# Changing a nanobody loop by loop against the mitomycin resistance protein

The target is a bacterial mitomycin resistance protein.

Target sequence: MATETRQLGDLISVGPAMLRDFEMLGIRSVVQLAEQDPRRMFERLGRKRGQRQDPCVLDTFCAAVAQARNPRLPPEQCQWWYWSRKRKSAK

Starting nanobody (VHH): QVQLVESGGGLVQAGDSLRLACAASGITIRNYGIGWFRQAPGKEREYIARISAGSDSTYYADSVKGRYTISRDNAKNTAYLQMNSLKPEDTANYYCAARLGPWDSGSEHTVDYWGQGTQVTVSS

Folding the sequences together gives this model.
Amino acid sequence: MATETRQLGDLISVGPAMLRDFEMLGIRSVVQLAEQDPRRMFERLGRKRGQRQDPCVLDTFCAAVAQARNPRLPPEQCQWWYWSRKRKSAK
Amino acid sequence: QVQLVESGGGLVQAGDSLRLACAASGITIRNYGIGWFRQAPGKEREYIARISAGSDSTYYADSVKGRYTISRDNAKNTAYLQMNSLKPEDTANYYCAARLGPWDSGSEHTVDYWGQGTQVTVSS
Repeated sequence: MATETRQLGDLISVGPAMLRDFEMLGIRSVVQLAEQDPRRMFERLGRKRGQRQDPCVLDTFCAAVAQARNPRLPPEQCQWWYWSRKRKSAK
Repeated sequence: QVQLVESGGGLVQAGDSLRLACAASGITIRNYGIGWFRQAPGKEREYIARISAGSDSTYYADSVKGRYTISRDNAKNTAYLQMNSLKPEDTANYYCAARLGPWDSGSEHTVDYWGQGTQVTVSS
């Protein structure tokens, strides 16, 4: 089993704001992130912040979790807009 | 160290134009959504414009639509806000902001980096 060497901040589309979101959610490693459900993360963050978050936050969580689960994720799927289009097309 | 430095503010007359610049260091602006906010005295900060990472699609608040144009120059690592037909109501401190990822609503808690602000004062 390959050792996980990436930090959360190494993931594409993960900046300081998203690191703050992970901290609020108690997610401290790529291994932990890989075990998460992006929809559930989004809902929990909304509860912790006392308001529903912008749907784009869900898109960035999807991109981050997918990367955590697959270090060789195709570059297109590392991008927020891939998940935004997928969400919008599923109506 | 990431830094966004706004410039180009000043005192102008109603009807004038100004061009604000947001020079970035420590990040590659191409990968970021860049937004402009403004805050008039005693008011909440207003999200007024954004240019998306990648596609360069734009958003403008109704209060500035048709008068302001956001752009970026990736070679200079700088974003711009062209402001035309300025009104006294446009008087505010203008802030550049950067976000890695989408920026549909302009929520401030999603901002990764803020500039220090540049003052624009429009006299009648």

The structures here are computed, and so is every effect on binding: each is a structure prediction model's reasonable guess, not a laboratory measurement.

## 1. L100D and P102R

After L100D and P102R, the binder is predicted to bind more loosely than the starting design. Both positions lie in CDR3, the binder's third variable loop (numbers run sequentially along each chain). In the starting design, L100 rests against the target's S13, and P102 sits against C56 and W80. With aspartate and arginine in their place, the model no longer settles on a placement it trusts, so no new contacts can be read. A likely reason is that two nonpolar side chains become charged at a surface they had met through packing. The two changes came together, so neither can be blamed alone. The starting design remains the baseline.

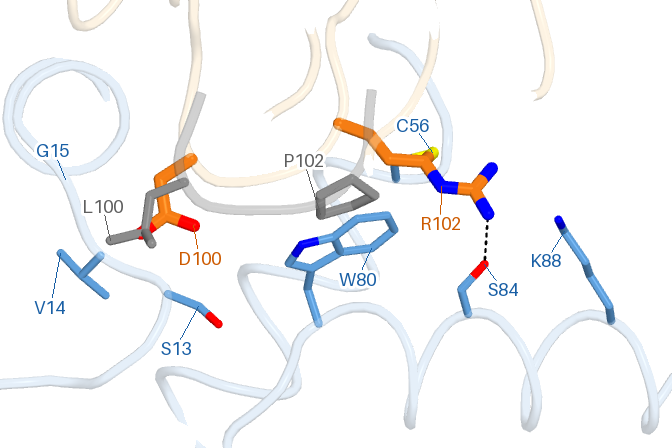
Close-up of L100D and P102R, with the old side chains in gray, the new ones in orange and the target's residues, including S13, C56 and W80, in blue. Only one of the repeated predictions is pictured each time, with dashes for its possible hydrogen bonds; the text follows the consensus of the predictions, so the two can differ.

## 2. D112V and Y113L

If the binder undergoes D112V and Y113L, its complex with the target is expected to form less readily. These neighbors sit near the end of CDR3. In the baseline, D112 packs against the target's G15 and P16, and its side chain hydrogen-bonds to the backbone of A17. Y113 adds a contact with P16. The variant's pose is too uncertain to show what replaces them. Valine has no polar group with which to keep the bond to A17, which may account for part of the loss, though the leucine could contribute too. The baseline is unchanged.

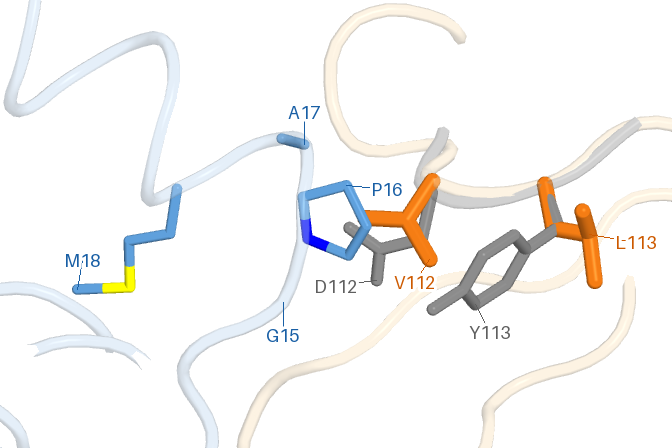
Close-up of D112V and Y113L, laid onto the earlier design's pose, with the target's G15, P16, A17 and M18.

## 3. R99A

The binder bearing R99A is predicted to stick to the target better than the running best. R99, at the start of the CDR3 stretch that meets the target, makes only slight contact with the target's A17, C56 and T60. A99 makes no steady contact at all. The contacts therefore don't explain the gain. One possibility is that a long, charged side chain was poorly placed beside this mostly uncharged patch, and that alanine simply removes it. This is a single change, so the predicted benefit belongs to it. R99A is carried forward, and the design that holds it is the new baseline.

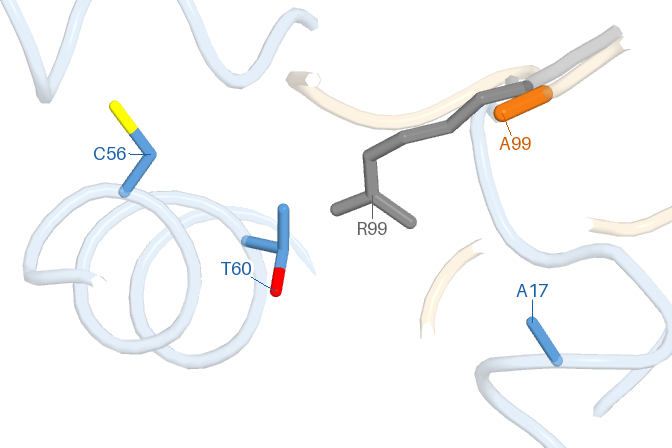
Close-up of R99A, with the target's A17, C56 and T60.

## 4. H109W and V111E

After H109W and V111E, the binder is predicted to bind much more loosely. In the baseline, H109 of CDR3 packs on the target's R49, while V111 uses its backbone, not its side chain, to hydrogen-bond to R20. Neither contact can be traced in the variant, whose pose is not dependable. Tryptophan is much larger than histidine and may not fit in the same space. The glutamate is harder to judge: its charge is opposite to that of R20, yet it brings no visible rescue. The pair cannot be separated, and the baseline stays.

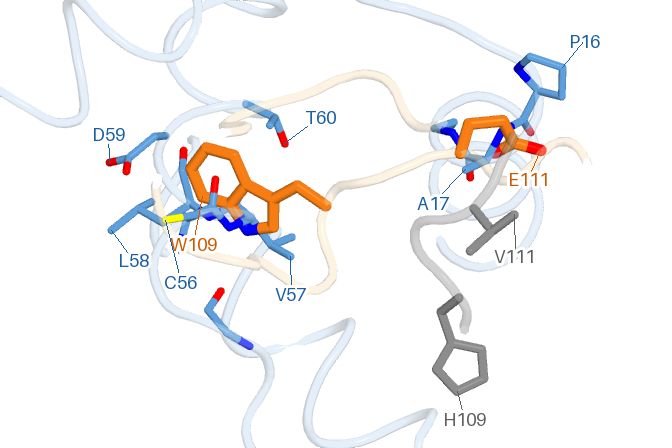
Close-up of H109W and V111E, laid onto the earlier design's pose, with target residues including P16, A17, D54 and T60.

## 5. L100D

If the binder undergoes L100D, its complex with the target is expected to form far less readily. This is the aspartate from the first variant, now tested alone and on the R99A background. L100 again starts out packed on the target's S13, and again the model finds no placement for the aspartate that it can stand behind. With nothing else altered, the predicted loss can be assigned to this position. The likely reason is that a small, negatively charged side chain is a poor substitute for a nonpolar one here. The change is dropped.

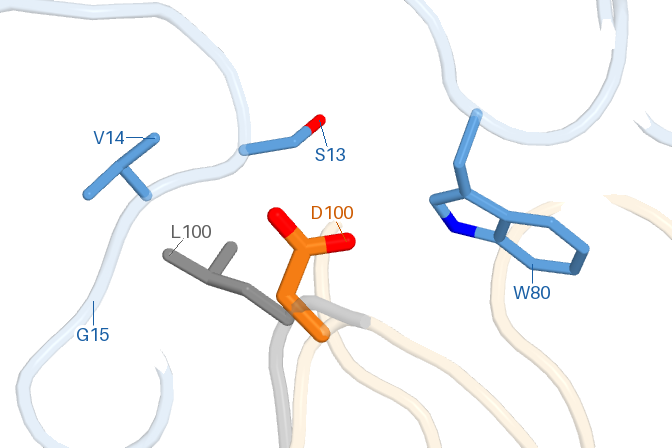
Close-up of L100D, laid onto the earlier design's pose, with the target's S13, V14, G15 and W80.

## 6. L100F and D104E

The binder bearing L100F and D104E is predicted to stick to the target about as well as the running best. F100 keeps the contact with the target's S13 and adds one with W80, an aromatic residue. At position 104, also in CDR3, the baseline's aspartate sits close to the target's D54, two negative charges side by side. Glutamate retains that charge and makes only glancing contact with D54, R87 and K88. Perhaps the extra aromatic packing is offset by the charge that remains, but the pair doesn't allow a firm reading. With no clear gain, the baseline is kept.

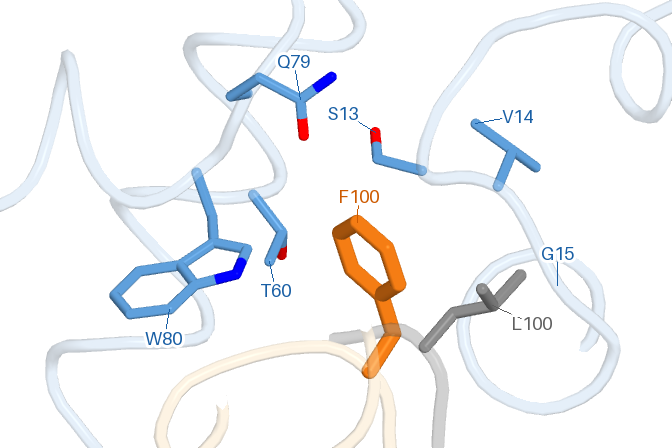
Close-up of L100F, with target residues including S13, V14 and W80.

## 7. D104K and D112S

After D104K and D112S, the binder is predicted to bind much more loosely. On paper, lysine at 104 should suit the target's D54, since it replaces a like charge with an opposite one. D112, meanwhile, gives up its place against the target's G15 and P16 and its side-chain bond to the backbone of A17. Neither new residue has a placement firm enough to interpret. Serine is polar but smaller than aspartate and uncharged, so it may not replace what D112 provides. The lysine could also be at fault. The baseline holds.

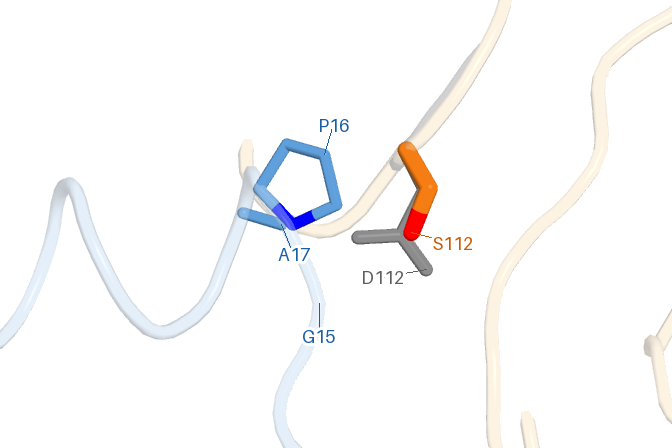
Close-up of D112S, laid onto the earlier design's pose, with the target's G15, P16 and A17.

## 8. P102W, D104K and V111L

If the binder undergoes P102W, D104K and V111L, its complex with the target is expected to form less readily. P102 starts out against the target's C56, T60 and W80, D104 beside the like-charged D54, and V111 with its backbone bonded to R20. None of the three replacements can be placed with confidence. Tryptophan might be expected to enjoy the company of W80, but it is far bulkier than proline and may crowd the loop. D104K has now appeared in two weaker variants, each time with other changes, so its own effect stays open. Nothing is carried forward.

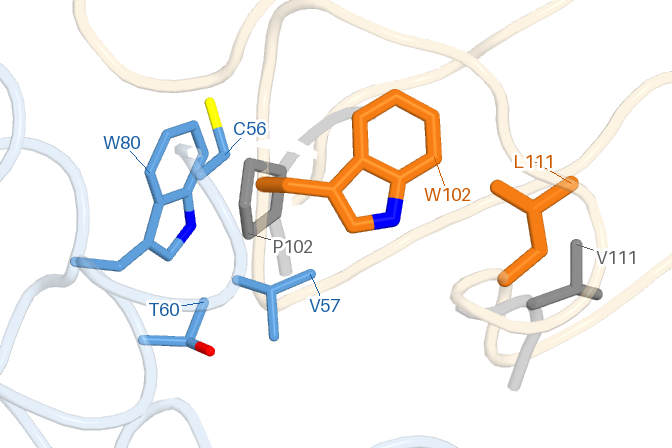
Close-up of P102W and V111L, with the target's C56, V57, T60 and W80.

## 9. R30Y, I34V and A99E

The binder bearing R30Y, I34V and A99E is predicted to stick to the target far worse than the running best. R30 and I34 belong to CDR1, the first variable loop, and A99 to CDR3. None of them has a steady contact with the target in the baseline, and the variant's pose is too unsure to reveal new ones, so the contacts offer no explanation. A tentative suspect is A99E, because it returns a charge to the position where removing one was predicted to help. The baseline stays as it was.

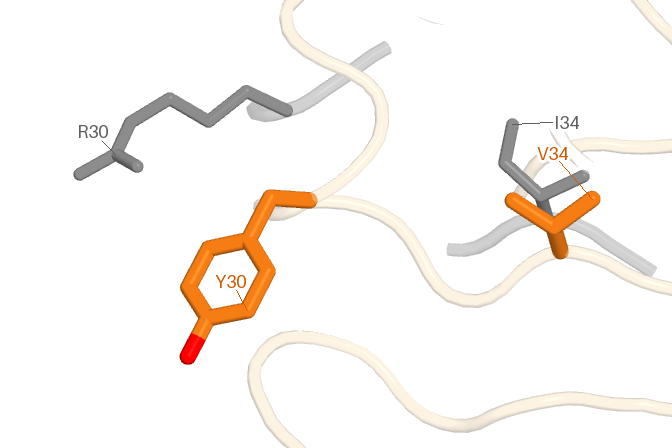
Close-up of R30Y and I34V, with no target residue close enough to be drawn.

## 10. G101Y and D104N

After G101Y and D104N, the binder is predicted to bind much more tightly. G101, in the middle of CDR3, has no side chain to offer and only grazes the target's T60 and W80. Y101 packs against A17, M18, D21, V57, T60 and F61, and hydrogen-bonds to D21. N104 replaces the charge that sat near the target's D54 with a neutral side chain that packs on D54 and hydrogen-bonds to it. Elsewhere, the binder's A53 gains a contact with W81, while S105 loses its hydrogen bond to D54. The likely reason is a broad new contact joined by relief of charge repulsion, in shares that can't be divided. Both changes enter the new baseline.

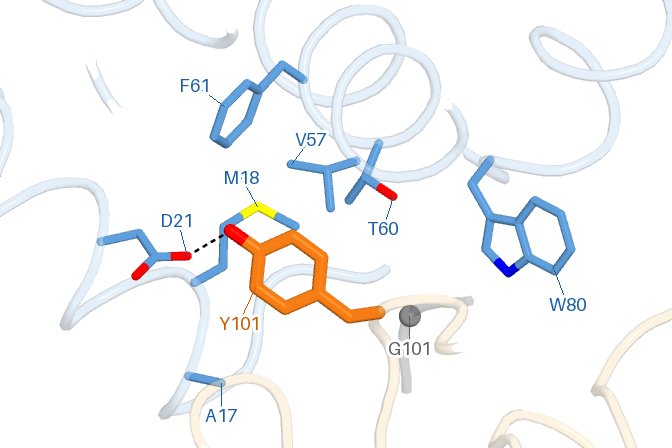
Close-up of G101Y, with target residues including A17, M18, D21, V57, T60 and F61.

## 11. G54Q and Y113S

If the binder undergoes G54Q and Y113S, its complex with the target is expected to form less readily. G54 lies in CDR2, the second variable loop, and only brushes the target's W81. Q54 does more, packing on both W80 and W81. At the other end of the interface, Y113 gives up its contact with P16, and S113 finds no steady partner. The likeliest reading is that the small, polar serine costs more than the glutamine returns, though the two were not tested apart. The baseline remains.

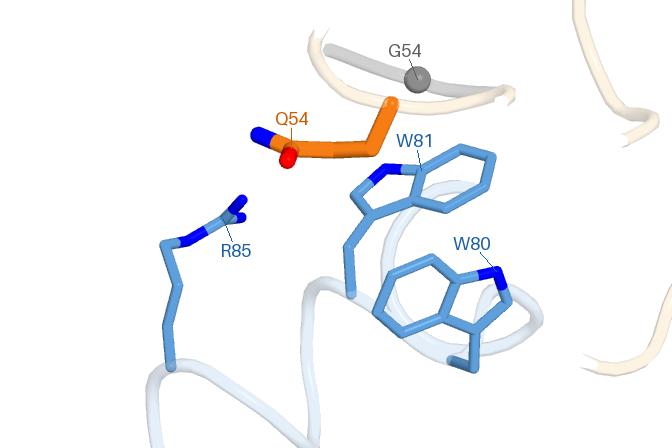
Close-up of G54Q, with the target's W80, W81 and R85.

## 12. Y101D, S105L and Y113I

The binder bearing Y101D, S105L and Y113I is predicted to stick to the target far worse than the running best. Y101 has the widest set of contacts in the baseline, from the target's A17 to F61, with a hydrogen bond to D21. S105 only skims D54, and Y113 packs on P16. The variant gives no pose worth reading in detail. Aspartate at 101 would replace a large aromatic side chain with a small one whose negative charge matches that of nearby D21, a plausible cause of trouble. Still, three changes share the result, and none is kept.

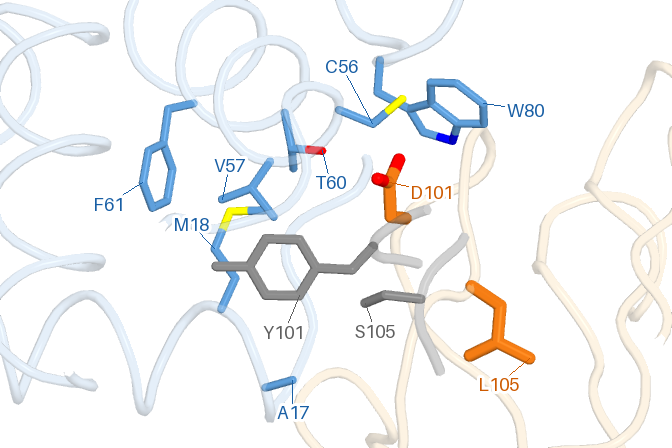
Close-up of Y101D and S105L, laid onto the earlier design's pose, with target residues including A17, M18, V57, T60 and F61.

## 13. G54D, N104K and Y113E

After G54D, N104K and Y113E, the binder is predicted to bind more loosely. This time the contacts can be followed. The binder's new D54 loses even the light touch that G54 had on the target's W81. K104 still packs on the target's own D54, but the hydrogen bond made by N104 is gone. E113 only grazes P16, where Y113 had packed. A charged side chain is probably a poor partner for nonpolar P16, and the other two changes also bring weaker contacts. Their shares can't be told apart, and the baseline stays.

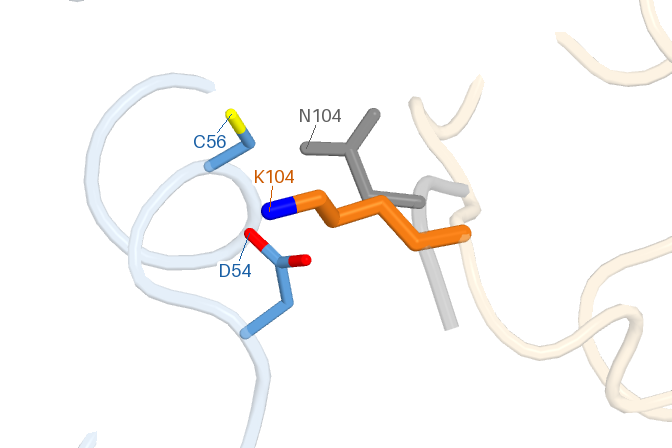
Close-up of N104K, with the target's D54 and C56.

## 14. S52R, G54L and W103L

If the binder undergoes S52R, G54L and W103L, its complex with the target is expected to form more readily. S52 and G54 are both in CDR2 and contribute little in the baseline: the first has no steady contact, the second a faint one with the target's W81. R52 now packs on W80, and L54 packs on W81. W103, in CDR3, has no steady contact before the change, and L103 has none after it. Nonpolar leucine against an aromatic ring is a natural match and may explain part of the gain, but the three changes remain bundled. All three are carried forward.

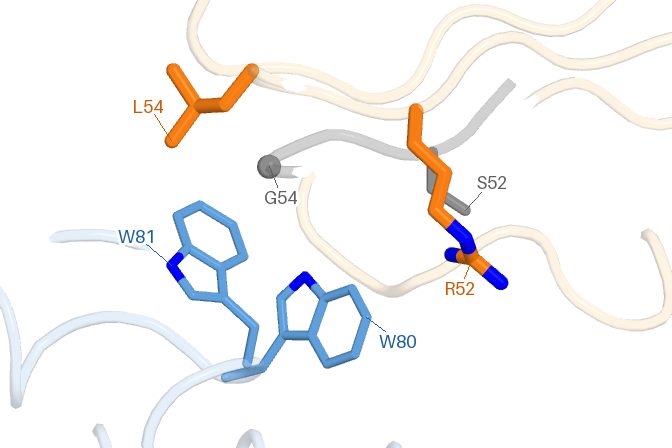
Close-up of S52R and G54L, with the target's W80 and W81.

## 15. L54W, Y101R and N104R

The binder bearing L54W, Y101R and N104R is predicted to stick to the target worse than the running best. W54 keeps the contact with the target's W81. R101 forms a salt bridge with D21, hydrogen-bonds to the backbone of A17 and packs on A17, M18 and T60, but loses V57. R104 packs on D54 and forms a salt bridge with it, in place of the hydrogen bond from N104. Elsewhere, R52 lets go of W80. The contacts don't readily explain the loss; at most, they suggest that new salt bridges need not repay disturbed packing. The baseline is unchanged.

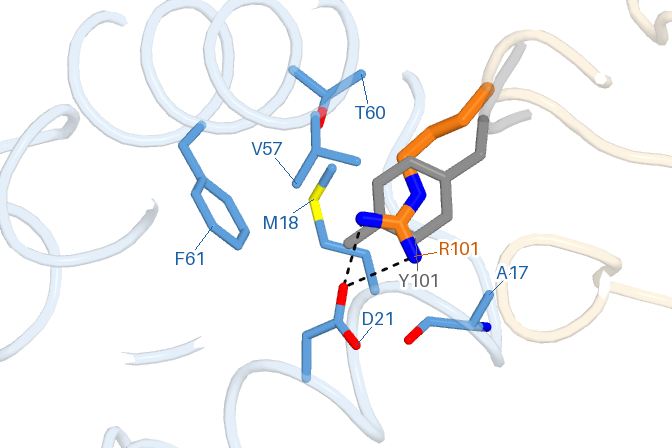
Close-up of Y101R, with target residues including A17, M18, D21, V57 and T60.

## 16. L100I, Y101M and P102G

After L100I, Y101M and P102G, the binder is predicted to bind more tightly. I100 still packs on the target's S13, loses V14 and gains a backbone hydrogen bond to W80. M101 gives up the contact and hydrogen bond with D21 but packs on A17, M18, C56, V57 and T60. G102 barely reaches W80, where P102 had packed on both C56 and W80. Around them, S105 picks up hydrogen bonds to D54 from both backbone and side chain, while N104 loses its contacts with D54 and R52 its contact with W80. A flexible, nonpolar methionine may suit this largely nonpolar patch, but the credit is shared. All three changes join the new baseline.

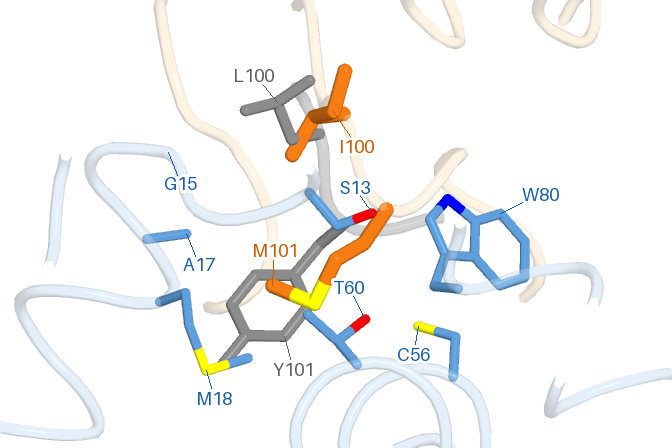
Close-up of L100I and Y101M, with target residues including S13, A17, M18, C56, T60 and W80.

## 17. D112V

If the binder undergoes D112V, its complex with the target is expected to form far less readily. Here the valine from the second variant stands alone. D112 packs on the target's G15 and P16, and its side chain hydrogen-bonds to the backbone of A17; with valine, the model offers no pose to rely on. Since nothing else differs, the predicted loss belongs to this position. The probable reason is that valine, being nonpolar, cannot make that hydrogen bond. The change is not kept.

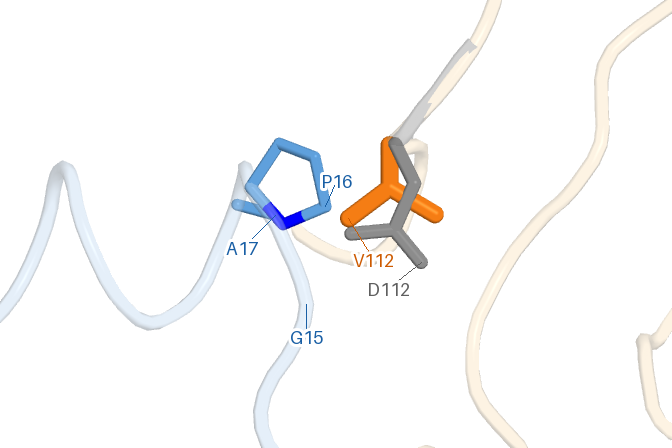
Close-up of D112V, laid onto the earlier design's pose, with the target's G15, P16 and A17.

## The best design overall

The best design is the one that gained L100I, Y101M and P102G, on top of R99A, D104N, S52R, G54L and W103L. It is predicted to bind much better than the starting nanobody, and its modelled interface is a confident one.

Final nanobody: QVQLVESGGGLVQAGDSLRLACAASGITIRNYGIGWFRQAPGKEREYIARIRALSDSTYYADSVKGRYTISRDNAKNTAYLQMNSLKPEDTANYYCAAAIMGLNSGSEHTVDYWGQGTQVTVSS

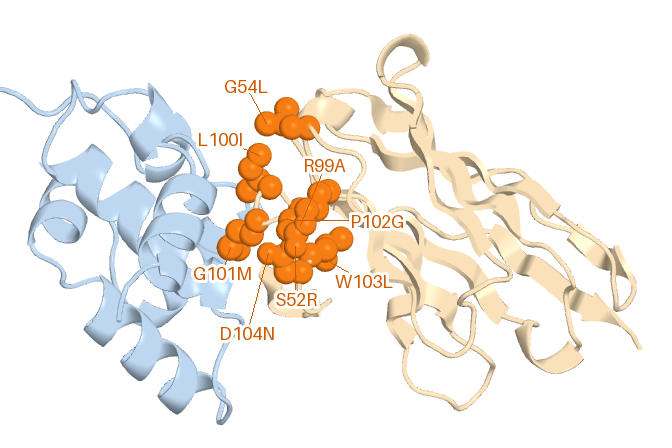
The whole final complex, with the target in pale blue, the binder in pale orange and the side chains that differ from the start as orange spheres.

## What this target wants from a binder

The predictions favor a CDR3 that carries most of the interface, with CDR2 in support. The clearest requirement is aspartate at 112, which packs on the target's G15 and P16 and bonds to the backbone of A17. Valine alone is predicted to be very costly there, and serine fares no better in company. Next to it, tyrosine at 113 is worth keeping against P16: leucine, serine, isoleucine and glutamate all appear in weaker variants, though never alone.

Position 100 calls for a nonpolar side chain. Leucine, isoleucine and phenylalanine all appear in designs that hold their ground or improve, while aspartate by itself is predicted to do serious harm. Position 101 favors a sizable side chain that can pack along A17, M18, V57 and T60. Tyrosine and methionine both serve in improved designs; aspartate and arginine appear only in weaker ones, the arginine despite its salt bridge.

Near the target's D54, the predictions favor a neutral, polar touch: asparagine at 104, or serine at 105 through its hydrogen bonds. Lysine and arginine at 104 look attractive by charge, yet every variant carrying them is weaker, always alongside other changes. At 99, alanine is preferred to arginine, and glutamate is a doubtful choice.

In CDR2, leucine at 54 gives W81 a nonpolar partner, while the support from arginine at 52 comes and goes. H109, against R49, and V111, whose backbone bonds to R20, are best left alone, since the variants that alter them all weaken. Position 102 tolerates glycine in an improved design, but arginine and tryptophan appear only in weaker ones. The role of 103 remains unclear.

Overall, the predictions favor nonpolar packing backed by a few well-kept hydrogen bonds, and they warn against adding charge merely because an opposite charge lies nearby.